# Mutations in an antibody Fv directed at a colicin immunity domain-containing protein

The binder covers a surface formed mainly by two helices and their connecting loop, where hydrophobic side chains lie among acidic and basic ones. This surface belongs to a colicin immunity domain-containing protein from an unclassified Mesorhizobium.

Target sequence: EAQSQAVRICLDDRKTGRRTMSSVSGEYRALVETFLAREIDAPKLVEIYLKKFKDETRAIPEQEFKVIDEIFADIDSYTSDISLIRENPRFYVDEAQLRVKVAEALDRLP

Starting Fv: VH: QVQLQESGPGLVKPSQTLSLTCSFSGFSLSTSDITIGWIRQPSGKGLEWLAHIPDEERKRYNPSLKSRLTISKDTSKNQVSLKITSVTAADTAVYFCARLNLEKLSFDSWGQGTLVTVSS VL: DIQMTQSTSSLSASVGDRVTITCRASQSINSTLNWYQQKPGKAVKLLIYWASKLQSGVPSRFSGSGSGTDYTLTISSLQQEDFATYFCQQYESGIRTFGQGTKLEIK

Predicted complex (target, then binder):
Amino acid sequence: EAQSQAVRICLDDRKTGRRTMSSVSGEYRALVETFLAREIDAPKLVEIYLKKFKDETRAIPEQEFKVIDEIFADIDSYTSDISLIRENPRFYVDEAQLRVKVAEALDRLP
Amino acid sequence: QVQLQESGPGLVKPSQTLSLTCSFSGFSLSTSDITIGWIRQPSGKGLEWLAHIPDEERKRYNPSLKSRLTISKDTSKNQVSLKITSVTAADTAVYFCARLNLEKLSFDSWGQGTLVTVSS
Amino acid sequence: DIQMTQSTSSLSASVGDRVTITCRASQSINSTLNWYQQKPGKAVKLLIYWASKLQSGVPSRFSGSGSGTDYTLTISSLQQEDFATYFCQQYESGIRTFGQGTKLEIK
Repeated sequence: EAQSQAVRICLDDRKTGRRTMSSVSGEYRALVETFLAREIDAPKLVEIYLKKFKDETRAIPEQEFKVIDEIFADIDSYTSDISLIRENPRFYVDEAQLRVKVAEALDRLP
Repeated sequence: QVQLQESGPGLVKPSQTLSLTCSFSGFSLSTSDITIGWIRQPSGKGLEWLAHIPDEERKRYNPSLKSRLTISKDTSKNQVSLKITSVTAADTAVYFCARLNLEKLSFDSWGQGTLVTVSS
Repeated sequence: DIQMTQSTSSLSASVGDRVTITCRASQSINSTLNWYQQKPGKAVKLLIYWASKLQSGVPSRFSGSGSGTDYTLTISSLQQEDFATYFCQQYESGIRTFGQGTKLEIK
């Protein structure tokens, strides 16, 4: 489960008024783009993204954080275990489903 | 400490295949999850990314050169190789292997480079 | 493809000078901009990643800045060992592109 903490939520929403994406969010977009470009597979995306997000201490504008947090939750629901997906299709996704979910989420970053 | 070293033929005739090898010390490909890329630099010119390989299933190539490139990982020899087919004078360059750090999206450790000249 | 342009191919400066090297992308990028240093006879060295983050072991006189299309590498007080060629490099959707390089020559 993805957990929102004060340190991960931008406390200064005043900085989100511009069309320009923050440099922090740009790093997350670029990482997901390596997966979408098939430079890495889902297990590698899970490893790198979860670590980056869990270690994140910088302020992120709230609207951008919501997308980044959604992607975290999508990535955290990935499994290669077909039986888990079959038994719990609402809670687990395979790589193809993950690819669709994160691509749609990225479209909502400014 | 990771060190990379390129090895190549020095001189290759036009239309032949250029083969390059990147060797490592300080880690083993069989136990390490490392991504290696190849970059080249023609004399007096800029750098051009050619390919990289996190694993045999995730090879990536520069689209402009893709039809001529093959990158592979040989864990038994602890090496990464690059082949370039049908070479011309345009392929004369210094060739570097480098480690791609996926967290930084940057090449954070490079070999010294090896010169390959394509000449009749 | 995104083209990266380093408009200055060669730059001369003296030890102690503040030096700025520029890099322009043909379209906006996600701050996925790296700076590398190349010296004759030595391995290429990563200096800056994510536009502004200093690589471990790189002297603090090096800094990077910029966003969108315009990026800079700054050396706050040039040293003798900084004589080198500097390359910017970007990443976008599986494609990596380098600038042509800026050669920094010590007067």

All structures and outcomes are computed, and none has been tested by experiment. Binder residues are labelled heavy or light and numbered sequentially along each chain; other residues belong to the target. Each candidate is built on and compared with the baseline, the best design so far.

## Heavy D33E

Heavy D33E, in CDR-H1, leaves predicted binding about the same. Like aspartate, glutamate forms a salt bridge with target K44 while lying near the similarly charged E47. Elsewhere, light N30 gains a hydrogen bond to target E33. The mutation is not retained.

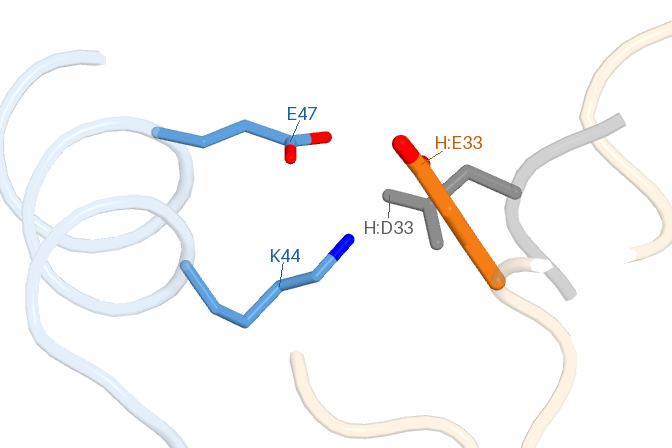
Heavy D33E is shown with the old side chain gray, the new one orange, and target K44 and E47 blue. Only one of the repeated predictions is pictured each time, with dashes for its possible hydrogen bonds; the text goes by what most predictions agree on, which may be fewer bonds.

## Heavy D33R

Heavy D33R ranks far worse. No reliable binding geometry emerges, but arginine replaces the acid that pairs with target K44, so attraction probably gives way to repulsion. The baseline keeps aspartate.

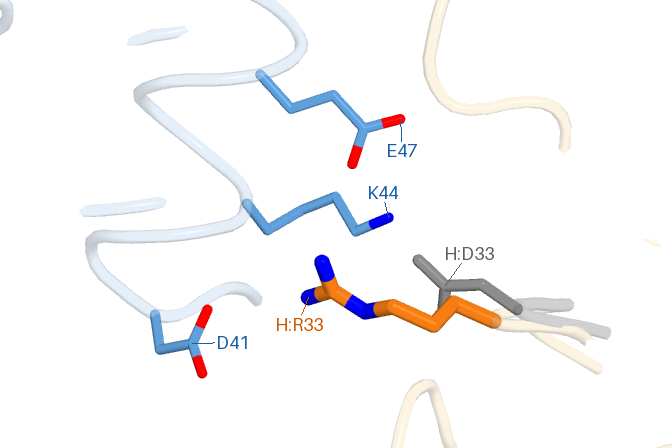
Heavy D33R is overlaid on the baseline pose near target D41, K44 and E47.

## Light W50N

Predicted binding is much weaker with light W50N, in CDR-L2. Tryptophan rests against target E27 and A30, whereas the candidate cannot be placed with confidence. A small amide probably cannot replace the broad ring on this helix.

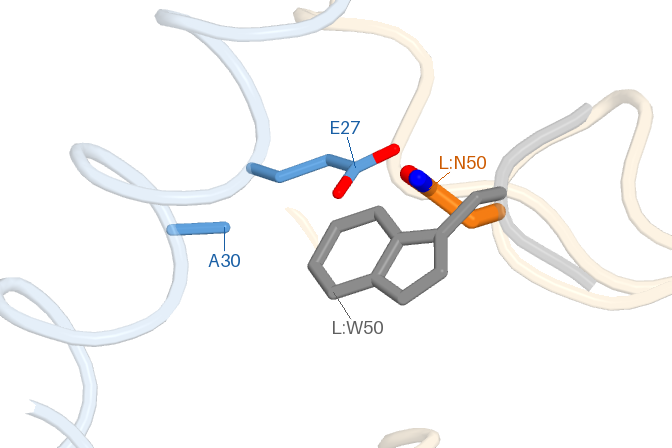
Light W50N is overlaid on the baseline pose beside target E27 and A30.

## Light Y91D

Light Y91D, in CDR-L3, is computed to be highly unfavorable. Tyrosine lies against target T34 and E39, hydrogen bonding to E39 and the T34 backbone. The new pose is uncertain, but losing the ring and bringing an acid near E39 could both contribute.

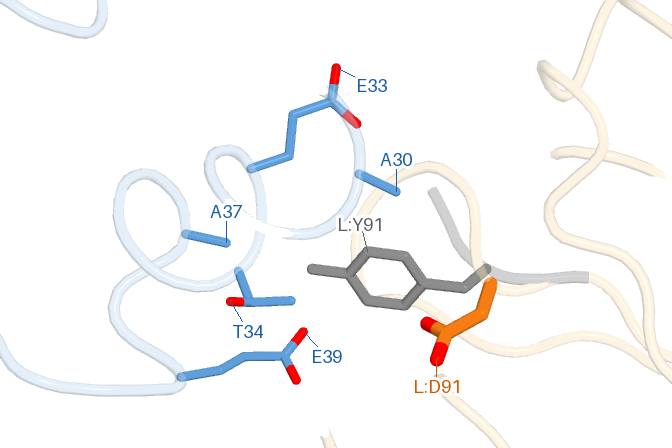
Light Y91D is superimposed on the baseline pose near target T34, A37 and E39.

## Heavy R58W

Heavy R58W, in CDR-H2, is predicted to impair binding severely. Arginine runs along target E39, I40 and D41, forming a salt bridge with D41. The candidate has no dependable pose; a rigid, neutral ring plausibly suits this acidic loop less than a flexible cation.

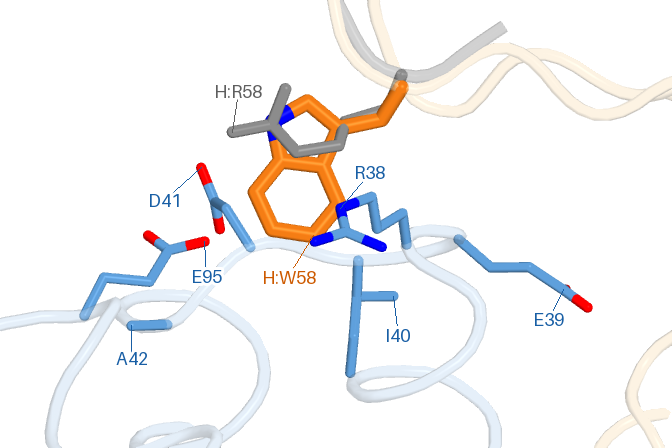
Heavy R58W is overlaid on the baseline pose beside target R38 through A42.

## Heavy R60F

Predicted binding is stronger with heavy R60F, also in CDR-H2. Arginine contacts target E39 and hydrogen bonds to the A37 backbone; phenylalanine instead lies against R38 and E39. Among other shifts, heavy R58 gains a hydrogen bond to the target E39 backbone, and light N30 to target E33.

The ring may cover the loop's nonpolar atoms better, although these neighboring changes may also help. This candidate becomes the baseline.

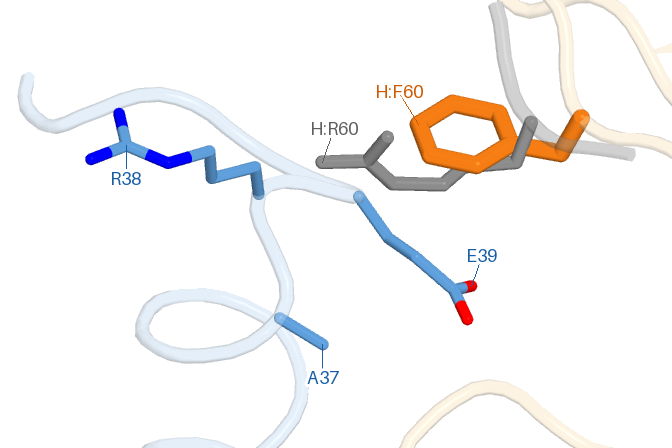
Heavy R60F is shown with target A37, R38 and E39.

## Light G94H

Light G94H, in CDR-L3, ranks much worse. Glycine only grazes target A37 and E39. Histidine makes fuller contact with A37, but light Y91 loses its packing against target T34, and light N30 trades target R29 and E33 for M21. The added bulk appears to unsettle the surrounding interface.

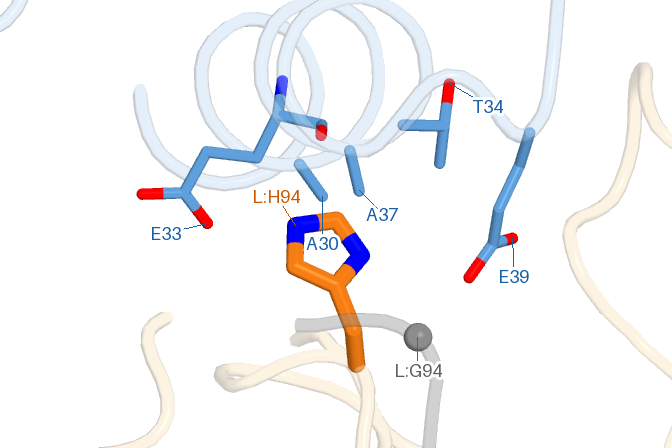
Light G94H appears near target T34, A37 and E39.

## Light N30L

The ranking is essentially unchanged by light N30L, in CDR-L1. Asparagine contacts target G26 and R29 and hydrogen bonds to E33, while leucine sits against R29 and A30. Nonpolar contact may offset the lost bond. The baseline stands.

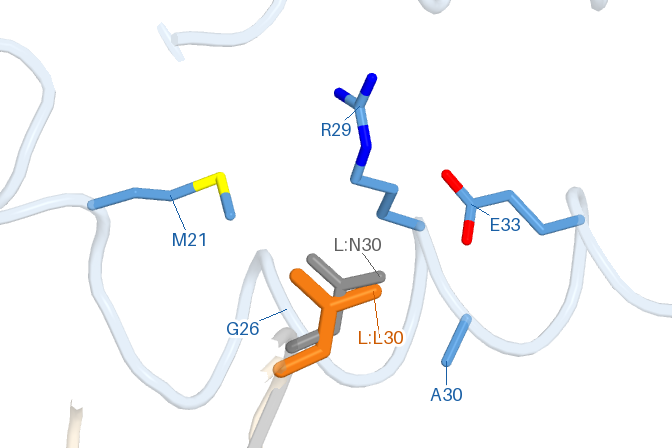
Light N30L is shown with target G26, R29, A30 and E33.

## Light W50R

Light W50R makes predicted binding far weaker. Arginine could in principle pair with target E27, yet no trustworthy pose results. As with asparagine, the likely cost is the loss of tryptophan's flat surface against E27 and A30.

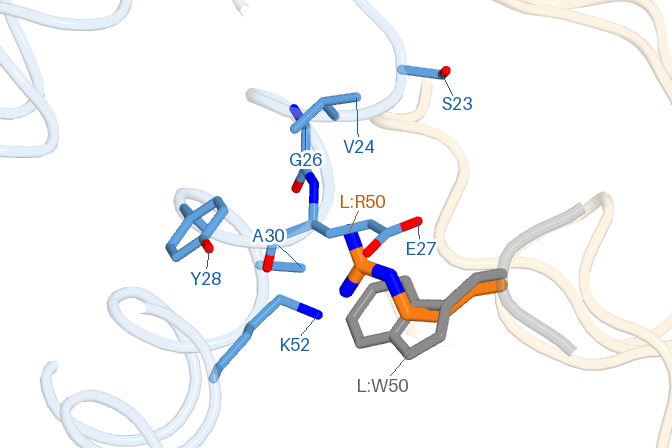
Light W50R is superimposed on the baseline pose near target E27, A30 and K52.

## Light S31A

Light S31A, in CDR-L1, is computed to be roughly neutral. Serine's marginal contact with target S23 becomes closer packing with alanine, apparently too small a change to matter. It is not carried forward.

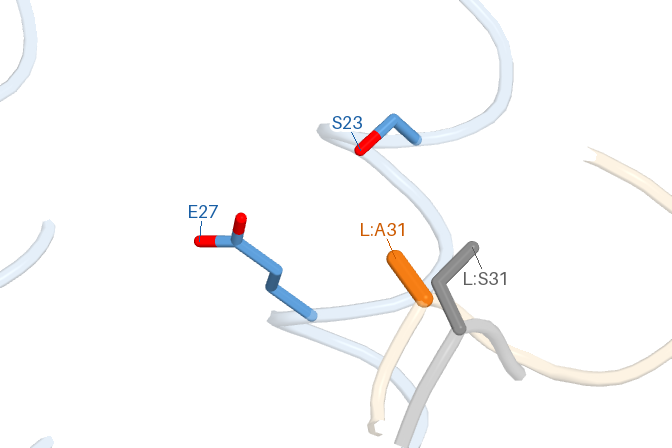
Light S31A appears beside target S23 and E27.

## Light S31N

Light S31N is predicted to improve binding. Where serine only brushes target S23, asparagine reaches E27 and hydrogen bonds to it. That polar reach, which serine and alanine lack, probably explains the gain.

Heavy R58 also adds a hydrogen bond to the target R38 backbone, while light N30 loses its bond to target E33. The mutation joins heavy R60F in the baseline.

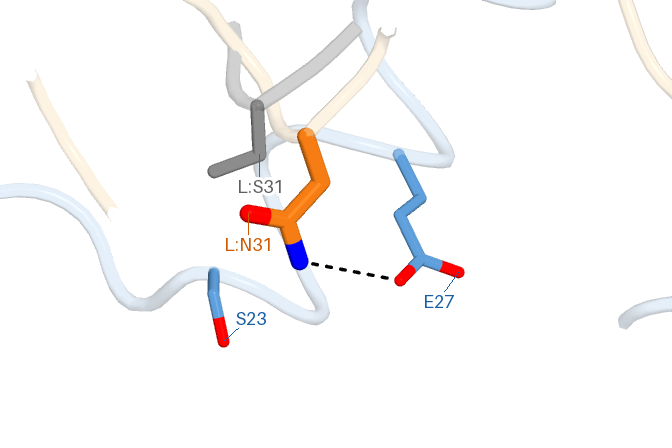
Light S31N appears beside target S23 and E27.

## Heavy L102F

Heavy L102F, in CDR-H3, ranks better. Leucine contacts target I40, whereas phenylalanine spans T34, E39 and I40, suggesting that it better fills the space where helix meets loop. Heavy L105 also gains contact with target A30, and light W50 with target L31. The baseline takes up this mutation.

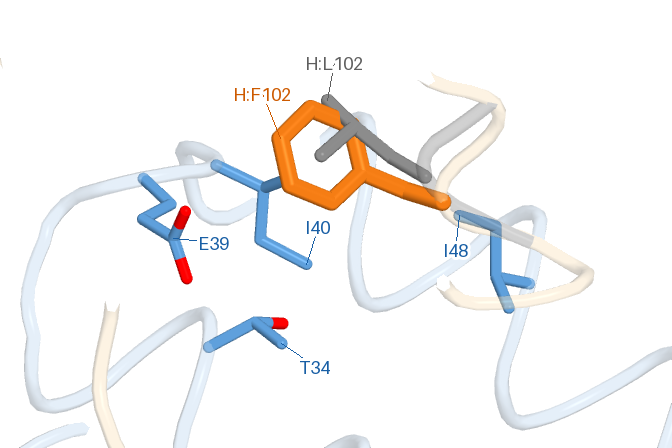
Heavy L102F is shown with target T34, E39, I40 and I48.

## Heavy L105F

Heavy L105F, in the same loop, is computed to be unfavorable. Both side chains contact target A30, L31 and T34, but heavy F102 now loses target T34, and light W50 loses target A30. The ring seems to crowd its neighbors without reaching anything new, and leucine stays.

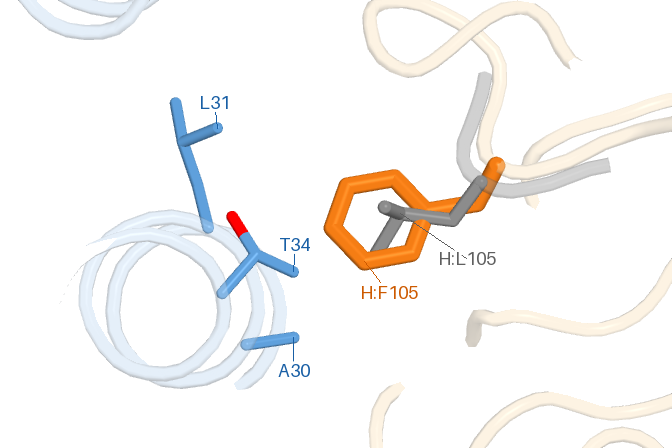
Heavy L105F is shown with target A30, L31 and T34.

## Heavy F102G

Predicted binding is far weaker with heavy F102G. Glycine removes the ring that covers target T34, E39 and I40, and the complex is no longer modelled reliably. The order of phenylalanine, then leucine, then glycine suggests that this site rewards hydrophobic bulk.

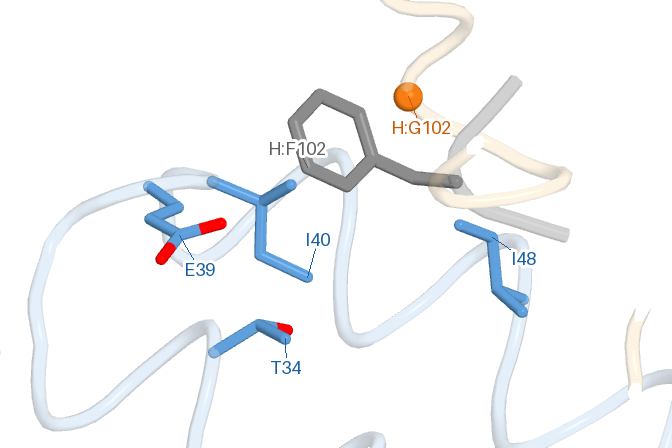
Heavy F102G appears with target T34, E39, I40 and I48.

## Heavy H52N

Heavy H52N, in CDR-H2, ranks about level with the baseline. Histidine hydrogen bonds to target E39, which asparagine scarcely reaches. The bond may be dispensable because light Y91 and light R96 also engage that acid. Histidine is retained.

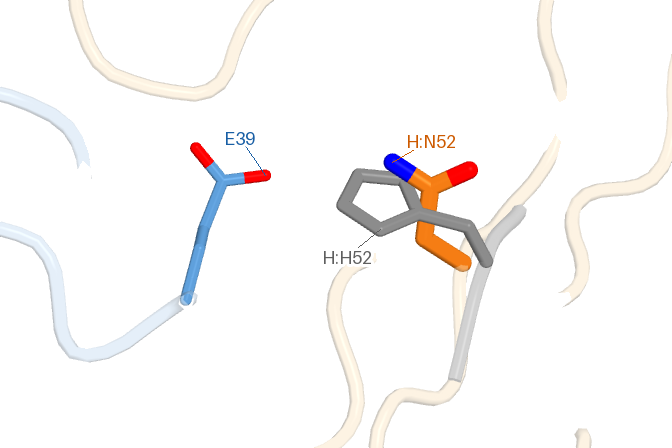
Heavy H52N is shown beside target E39.

## Light Y91W

Light Y91W has little effect on predicted binding. Tryptophan keeps tyrosine's contact with target T34 but lacks its hydrogen bond to E39, and heavy F102 loses contact with target T34. Set beside the aspartate result, this suggests that the ring matters more than the hydroxyl. The baseline keeps tyrosine.

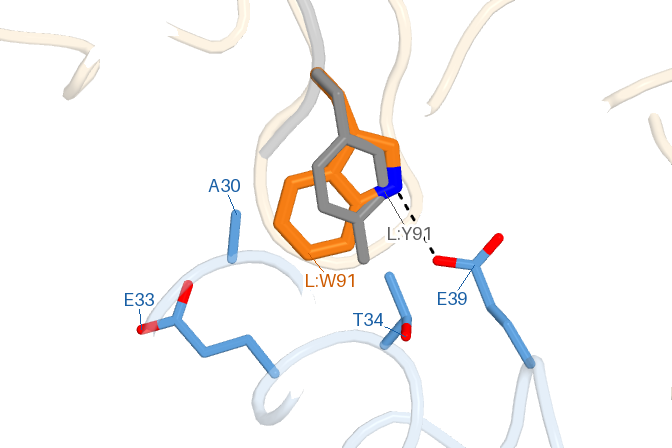
Light Y91W appears with target A30, E33, T34 and E39.

## Light W50K

Light W50K is predicted to impair binding greatly. In the baseline, tryptophan covers target E27, A30 and L31; with lysine, the Fv's placement is unresolved. Together with asparagine and arginine, this points to a need for broad packing that neither polarity nor positive charge replaces.

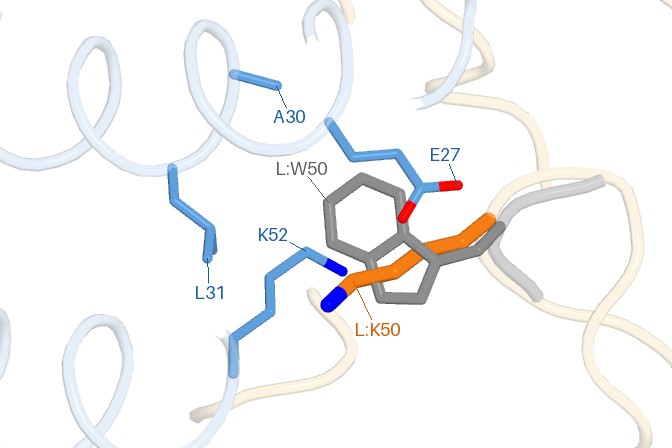
Light W50K is overlaid on the baseline pose near target E27, A30, L31 and K52.

## Heavy R60F, light S31N and heavy L102F together

The best design carries these three mutations. It ranks far better than the starting Fv, and its interface is predicted with confidence.

Final Fv: VH: QVQLQESGPGLVKPSQTLSLTCSFSGFSLSTSDITIGWIRQPSGKGLEWLAHIPDEERKFYNPSLKSRLTISKDTSKNQVSLKITSVTAADTAVYFCARLNFEKLSFDSWGQGTLVTVSS VL: DIQMTQSTSSLSASVGDRVTITCRASQSINNTLNWYQQKPGKAVKLLIYWASKLQSGVPSRFSGSGSGTDYTLTISSLQQEDFATYFCQQYESGIRTFGQGTKLEIK

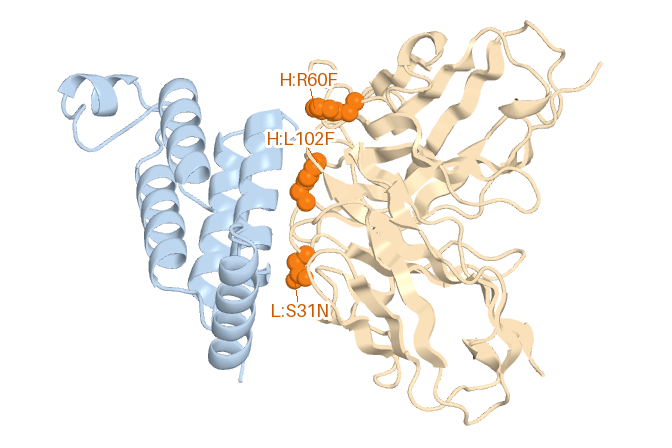
The whole complex shows the target in pale blue and the binder in pale orange, with heavy F60, heavy F102 and light N31 as orange spheres.

## What the predictions favor

Along the target helix from E27 to T34, the predictions favor tryptophan at light 50, an aromatic ring at light 91, and leucine over phenylalanine at heavy 105. Asparagine at light 31 supplies a hydrogen bond to target E27.

Around the target loop from R38 to D41, they favor phenylalanine at heavy 60 and heavy 102, with arginine at heavy 58 bonding to the backbone. Light R96 pairs with target E39, although no mutation tests its importance. Either acid at heavy 33 suits target K44, and light 30 and heavy 52 tolerate the replacements tried.

The changes computed to be most unfavorable are charge reversal at heavy 33, an acid at light 91, bulky rings at light 94 or heavy 58, and loss of the ring at light 50 or of the side chain at heavy 102. Added bulk appears to help where it reaches new target surface, and is best avoided where it mainly displaces neighboring contacts.